The binder covers a surface of the Fe-S cluster assembly protein HesB formed by several strands, one side of a helix and the neighbouring loops, where hydrophobic side chains lie among serines and threonines.

Target sequence: MLTLTANAAQAIRDLTAATPEPAQSGIRISSQGEGSSSLTLTLATAPEPADEVVETEGARVYLDPVAATVLEDKSLDAGADDQGSVSFLVTEQSA

Starting binder sequence: SIEYGKNYEIPLKKIPGFPKDVEANVSFYPLKNGDVLVLVTYEDDGEIYFYYKIYTEEEAKKLLQ

A model of the two together, with the target as the first chain:
């Protein structure tokens, strides 16, 4: 199951707090189409019926079945630069 | 105007700070204060990258030109 670092959780909380509907908002990672391994990130206000939900410290990530499979053994981290940009980093889980 | 939650395929090099010649999926989310949250997803060398930045409305519109 995808895990979130403290940095990623904070970034997601910050991101969703700026939205019109922050209560159940999170990021959604999904495939671009059937049979595609390419993933996209969007904002979501609720999970889709088949989504896996990862919640850590008030941060929510919704994963469609393809994304859940691709990211099963990964960790999501985040870092910000001094330009106001935030990057999410997909890394291997430790151990 | 920018439609909430609409995404586009945009050359990554149009986004400041990303000189790579790859296509990116870019999603736009207008915020309460009039700025736009822009989420970018791209793949490079088999790795998947996610990025976001808050743009002014005018900066976001330039990405769509």
């Amino acid at each position: 199951m995808l895990t979130l670092t403290a940095n990623a959780a904070q970034a997601i909380r910050d991101l969703t707090a700026a939205t019109p509907e922050p209560a159940q908002s999170g990021i959604r990672i999904s495939s671009q189409g059937e049979g595609s391994s390419s993933l996209t990130l969007t904002l979501a206000t609720a999970p889709e019926p088949a989504d896996e939900v990862v919640e850590t410290e008030g941060a929510r990530v919704y994963l469609d079945p393809v994304a859940a499979t691709v990211l099963e053994d990964k960790s999501l981290d985040a870092g910000a630069d001094d330009q106001g940009s935030v990057s999410f980093l997909v890394t291997e889980q430790s151990a | 105007s920018i439609e909430y939650g609409k995404n586009y395929e945009i050359p990554l090099k149009k986004i400041p700070g990303f000189p790579k010649d790859v296509e990116a999926n870019v999603s736009f989310y207008p915020l309460k204060n009039g700025d736009v949250l822009v989420l970018v997803t791209y793949e490079d060398d088999g790795e998947i990258y996610f990025y976001y930045k808050i743009y002014t409305e005018e900066e976001a519109k330039k990405l769509l030109q």

All structures and binding effects described here are computed predictions, not experimental measurements.

Step 1 makes N25E in binder strand 2 and Y51F in strand 4. Asn25 rests on target Thr40, while Tyr51 hydrogen-bonds to target Ser85. The variant is predicted to engage the target far more strongly than the starting design, and both mutations are kept. Glu25 grazes target Gln32 and Thr40, Phe51 lies against target Ser87, and binder Lys32 gains hydrogen bonds to the target helix. A nonpolar ring may suit position 51, although neither mutation is isolated.

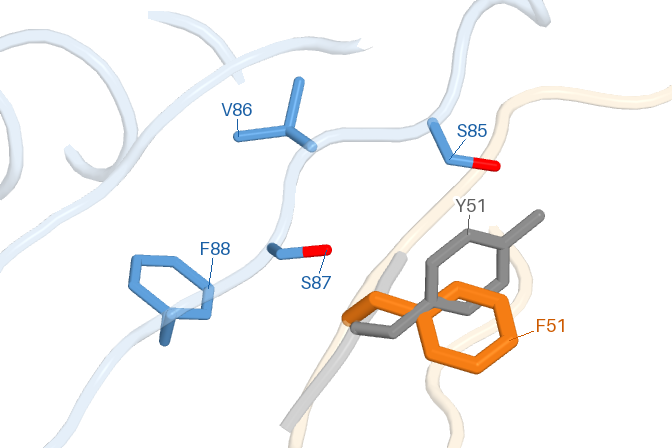
Y51F beside target Ser85 and Ser87, with the old side chain gray, the new one orange and target residues blue. The close-ups each come from a single predicted structure, whose polar contacts are dashed; only those that persist from model to model count as bonds in the text.

Step 2 combines L31F and F51N. Leu31 touches target Ala18 and Thr19, and Phe51 covers target Ser87. Predicted affinity decreases, and the pair is discarded. Asn51 hydrogen-bonds to the target strand, but Phe31 keeps only Ala18, and binder Lys32 loses its helix bonds. The new polar contacts apparently do not repay these losses.

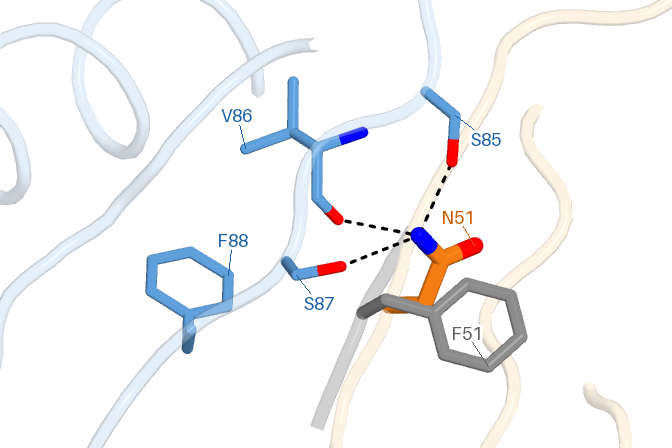
F51N beside target Ser85, Val86 and Ser87.

Step 3 makes I48M in strand 4, where isoleucine meets target Ser38 and Leu39. The variant is expected to bind about as well as the best design so far, so Ile48 stays. Methionine reaches the same residues, suggesting that its different shape matters little here.

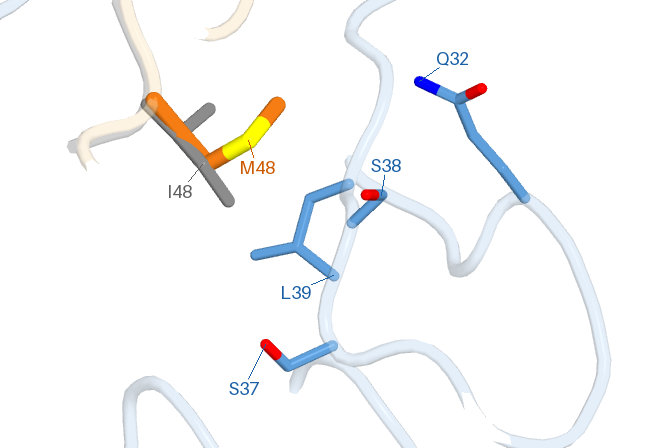
I48M beside target Ser38 and Leu39.

Step 4 pairs Y29V with K53T. Tyr29 lies on target Thr42 and Leu43, hydrogen-bonding to the latter's backbone; Lys53 bonds to the target Gln83 backbone and runs along Gly84 and Ser85. The pair is predicted to make a much looser binder and is dropped. Val29 retains only Leu43, while Thr53 bonds to Ser85. Both side chains seem too short to reach the former backbone partners, and either could be responsible.

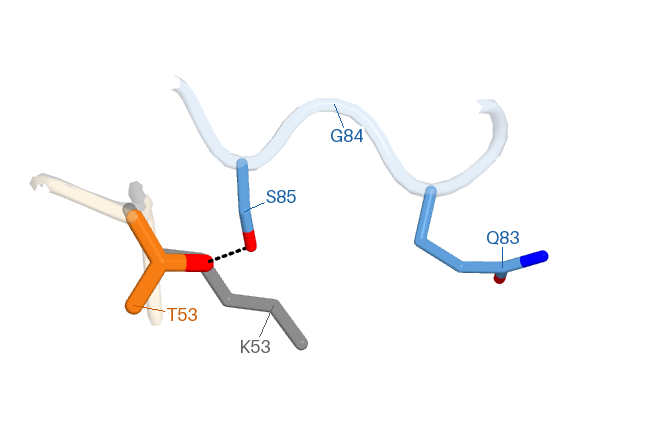
K53T beside target Gln83, Gly84 and Ser85.

Step 5 introduces T41V and F50A. Binder Thr41 touches target Thr40 and bonds to the Leu41 backbone, while Phe50 sits among target Ile29, Leu39, Thr40, Leu41 and Phe88. The modelled variant engages the target about as strongly as the best design so far and is not adopted. Ala50 keeps only Leu41 and a backbone bond to Phe88, and Val41 presses on Thr40 and Leu41. Valine may offset the missing ring, but the contacts leave this tolerance unexplained.

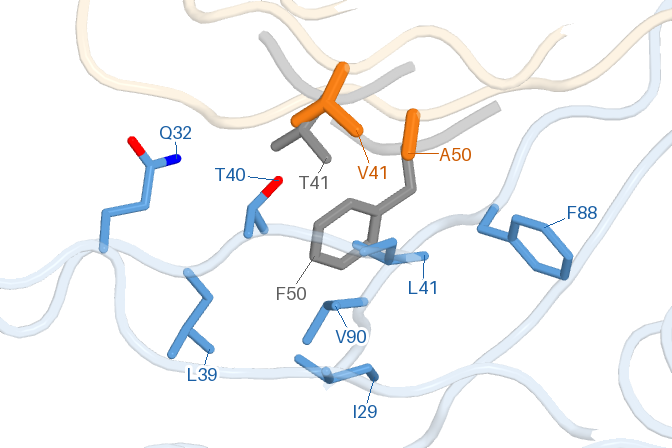
F50A and T41V beside target Ile29, Leu41 and Phe88.

Step 6 combines the reversion E25N with L39M in strand 3. Glu25 lies near target Gln32 and Thr40, and binder Leu39 spans target Leu41 to Leu43. With these mutations, computed affinity decreases, and neither is kept. Met39 has the same partners as leucine, and Asn25 only brushes Thr40. The cost could come from the lost charge or from methionine's greater flexibility.

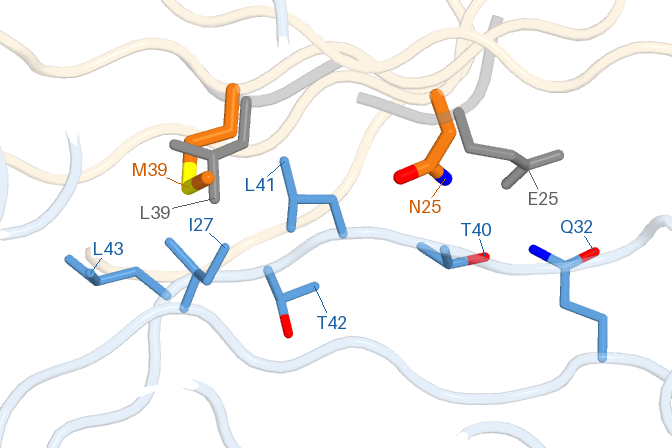
L39M and E25N beside target Gln32 and Thr40 to Leu43.

Step 7 makes N7L in a binder loop, where asparagine scarcely reaches target Thr40. The variant is predicted to bind more avidly and becomes the best design so far. Leu7 settles against target Thr40 and Thr42, whose methyl groups plausibly offer a small hydrophobic patch.

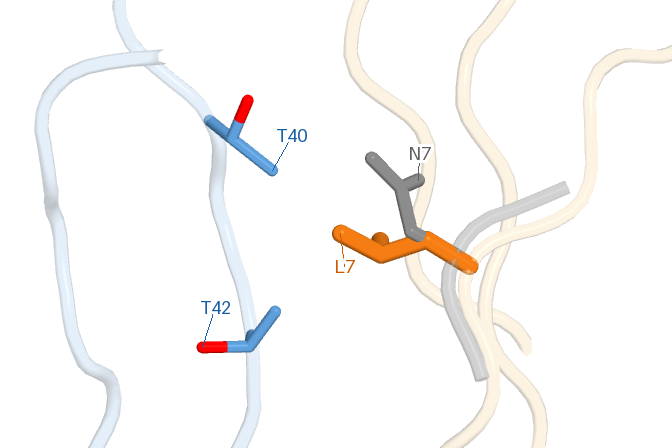
N7L beside target Thr40 and Thr42.

Step 8 makes Y52F in strand 4. Tyr52 contacts target Leu15, Val86 and Phe88 and pairs with the Val86 backbone. The mutation is expected to loosen binding, so tyrosine stays. Phe52 preserves all these contacts, which therefore do not explain the result. In several other models Tyr52 bonds to the target Ala11 backbone, suggesting a role for its hydroxyl.

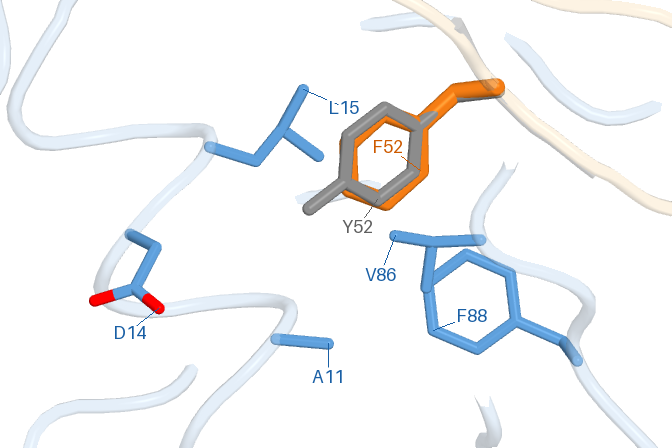
Y52F beside target Ala11, Leu15, Val86 and Phe88.

Step 9 makes F50L, replacing the ring that lies among target Ile29, Leu39, Thr40, Leu41 and Phe88. The variant is predicted to engage the target less strongly than the best design so far and is set aside. Leu50 reaches only Leu41 and Phe88. Reduced packing may contribute, but size alone cannot be the explanation, since alanine is tolerated alongside T41V.

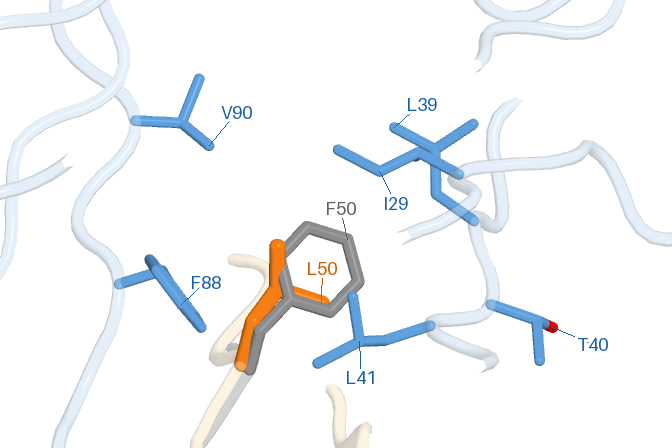
F50L beside target Ile29, Leu39, Leu41 and Phe88.

Step 10 joins S27M and K32E. Ser27 skims target Leu41 and Thr42, while Lys32, in a loop, bonds to the backbone of target Ala17 and Ala18 and extends along Thr19 and Pro20. Predicted affinity falls sharply, and the pair is rejected. Met27 rests on Thr42, but Glu32 keeps only Pro20. A helix's C-terminal end generally favors positive charge, so the charge reversal is a plausible cause, though it is not tested alone.

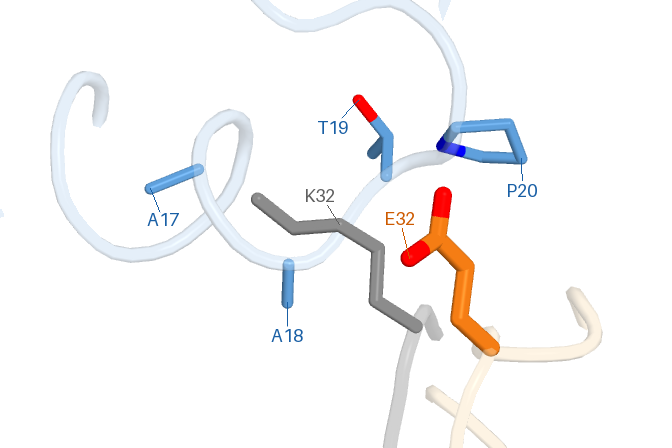
K32E beside target Ala17 to Pro20.

Step 11 makes F51H, changing the ring over target Ser87. The variant is predicted to bind less avidly than the best design so far, and Phe51 remains. His51 keeps the contact and adds a hydrogen bond, while binder Leu7 and Phe18 lose target Thr40 and Ser85, respectively. Added polarity again seems unhelpful here.

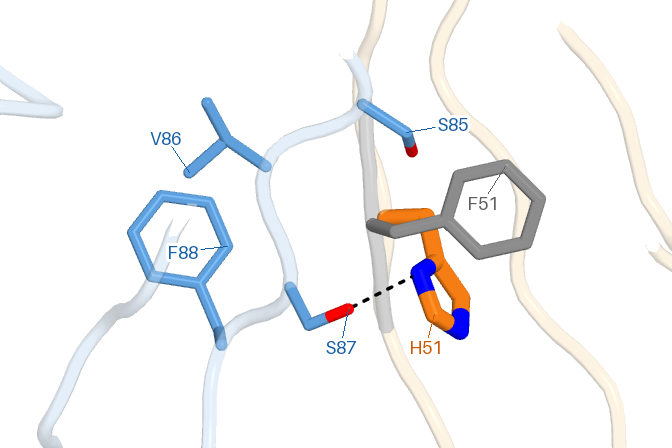
F51H beside target Ser85 to Phe88.

Step 12 makes Y29M in strand 2, where tyrosine touches target Leu43 and bonds to its backbone. The mutation is predicted to give a far looser binder and is not retained. Met29 still meets Leu43 but forms no hydrogen bond, and binder Glu25 and Leu31 also lose contacts. The tyrosine may help seat this whole strand.

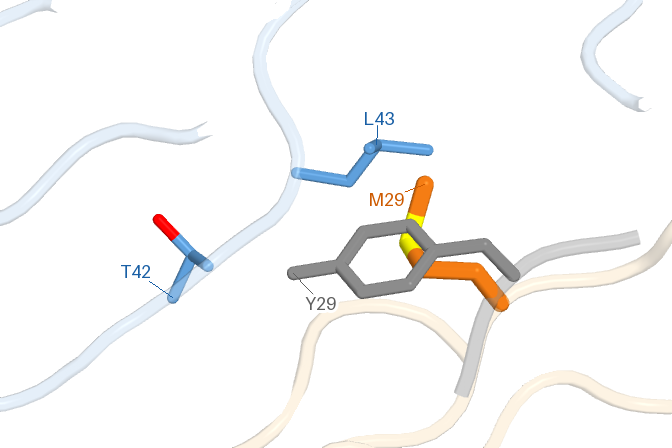
Y29M beside target Thr42 and Leu43.

Step 13 makes L37A in strand 3, shortening a side chain that leans on target Leu15. The variant is expected to engage the target more strongly than the best design so far and is carried forward. Ala37 hardly reaches Leu15, but binder Glu25 gains a bond to the target Gly35 backbone, and binder Tyr29 regains target Thr42. Removing bulk may let neighbouring residues fit more closely.

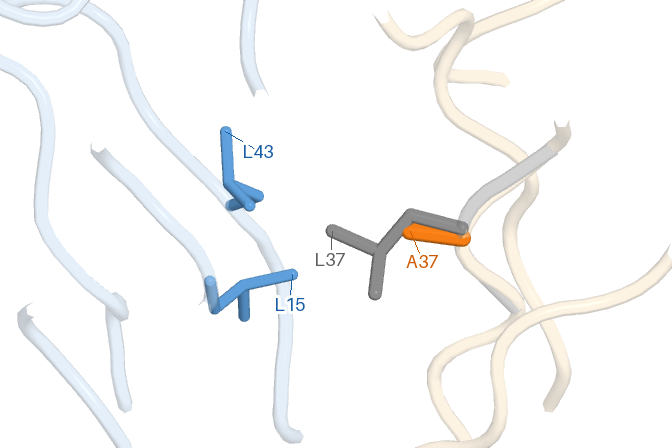
L37A beside target Leu15 and Leu43.

Step 14 makes E23K in strand 2, where glutamate has a glancing contact with target Ser36. Modelled affinity holds, and Glu23 stays. Lys23 finds no stable partner, suggesting that the position is too peripheral for its charge to matter.

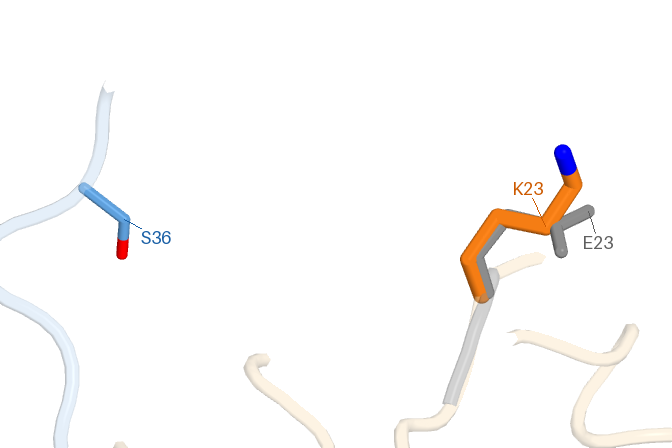
E23K beside target Ser36.

Step 15 combines P19N and Y29F. Binder Pro19 has no lasting target contact, whereas Tyr29 covers target Thr42 and Leu43 and bonds to the Leu43 backbone. The variant is expected to bind about as well as the best design so far and is not adopted. Asn19 remains unengaged; Phe29 loses the bond but touches target Thr19, Leu43 and Thr45. The ring may preserve much of what valine and methionine cannot.

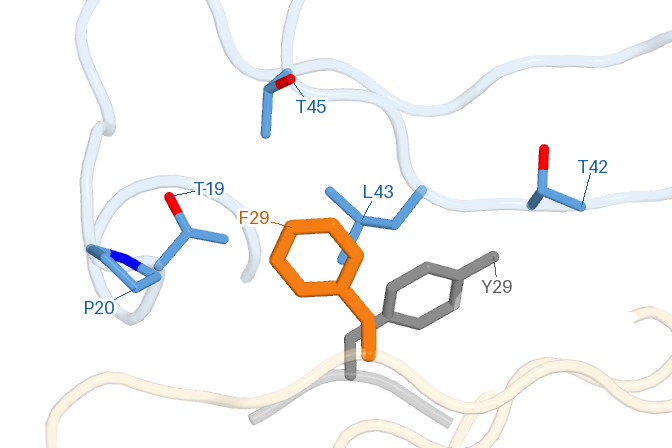
Y29F beside target Thr19, Leu43 and Thr45.

Step 16 pairs Y29F with E3D, changing the same tyrosine over target Thr42 and Leu43 and a loop glutamate with no regular target partner. The pair is predicted to make a looser binder and is dropped. Phe29 sits as before, Asp3 stays free, and binder Glu25 loses target Gly35. The contacts do not clearly explain the difference from step 15, but phenylalanine seems an unreliable substitute.

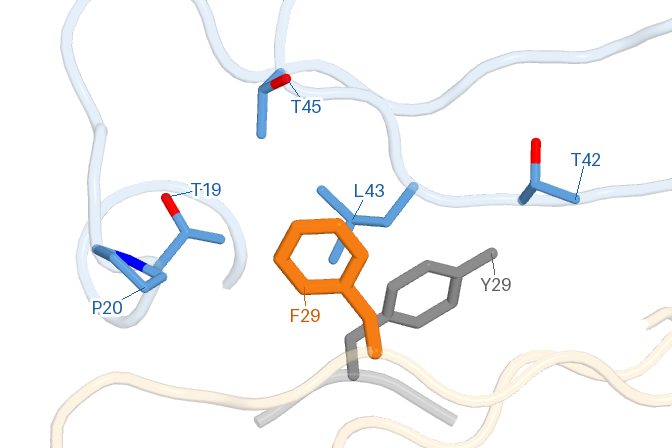
Y29F beside target Thr19, Thr42, Leu43 and Thr45.

Step 17 makes I48P, where isoleucine now touches only target Leu39. The variant is predicted to engage the target about as strongly as the best design so far, and Ile48 stays. Pro48 makes no persistent contact, while binder Glu43 gains a bond to target Ser38. As with methionine, position 48 appears permissive.

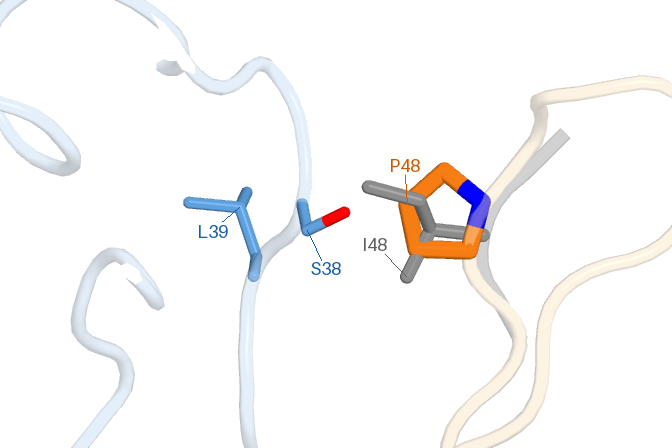
I48P beside target Ser38 and Leu39.

Step 18 makes F51K, again replacing the ring on target Ser87. Computed affinity decreases greatly, and the mutation is rejected. Lys51 still touches Ser87, but binder Leu7 and Glu25 lose target Thr40 and Gly35, respectively. A flexible, charged chain probably covers this strand less well than a flat, nonpolar ring.

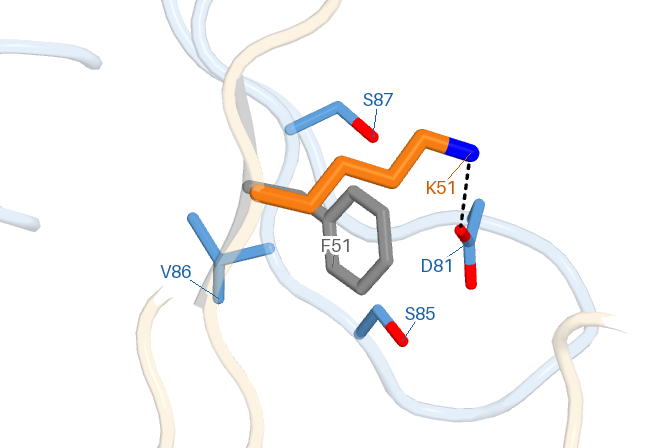
F51K beside target Asp81, Ser85 and Ser87.

The best design overall carries N7L, N25E, L37A and Y51F. It is predicted to bind far better than the starting design, with a confidently modelled interface.

Final binder sequence: SIEYGKLYEIPLKKIPGFPKDVEAEVSFYPLKNGDVAVLVTYEDDGEIYFFYKIYTEEEAKKLLQ

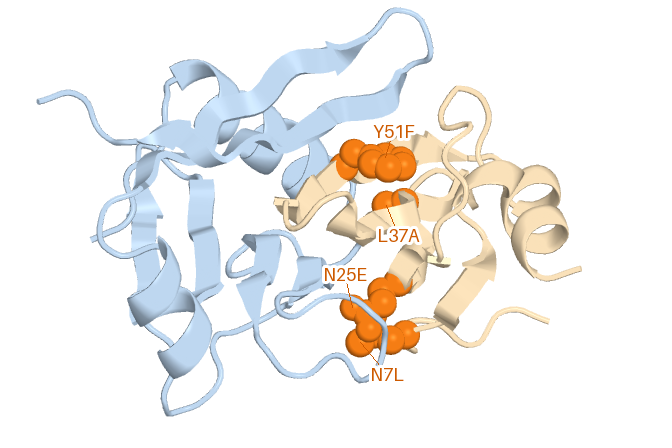
The final complex, with the target pale blue, the binder pale orange and side chains that differ from the start as orange spheres.

The predictions favor a binder whose strand 4 pairs with the backbone of target Val86 and Phe88 and carries aromatic side chains: phenylalanine at 51, tyrosine at 52, and phenylalanine over leucine at 50, although alanine there is tolerated with T41V. They also favor tyrosine at binder position 29 against target Leu43, leucine at 7 over the target threonines, and a small residue at 37. Binder Glu25, Lys32 and Lys53 supply hydrogen bonds to the target backbone and appear worth keeping, though the evidence comes from paired mutations. Binder positions 23 and 48 tolerate the changes tried. The mutations to avoid are polar or charged replacements for Phe51, loss of the ring at 29, loss of the hydroxyl at 52 and, probably, a negative charge at 32.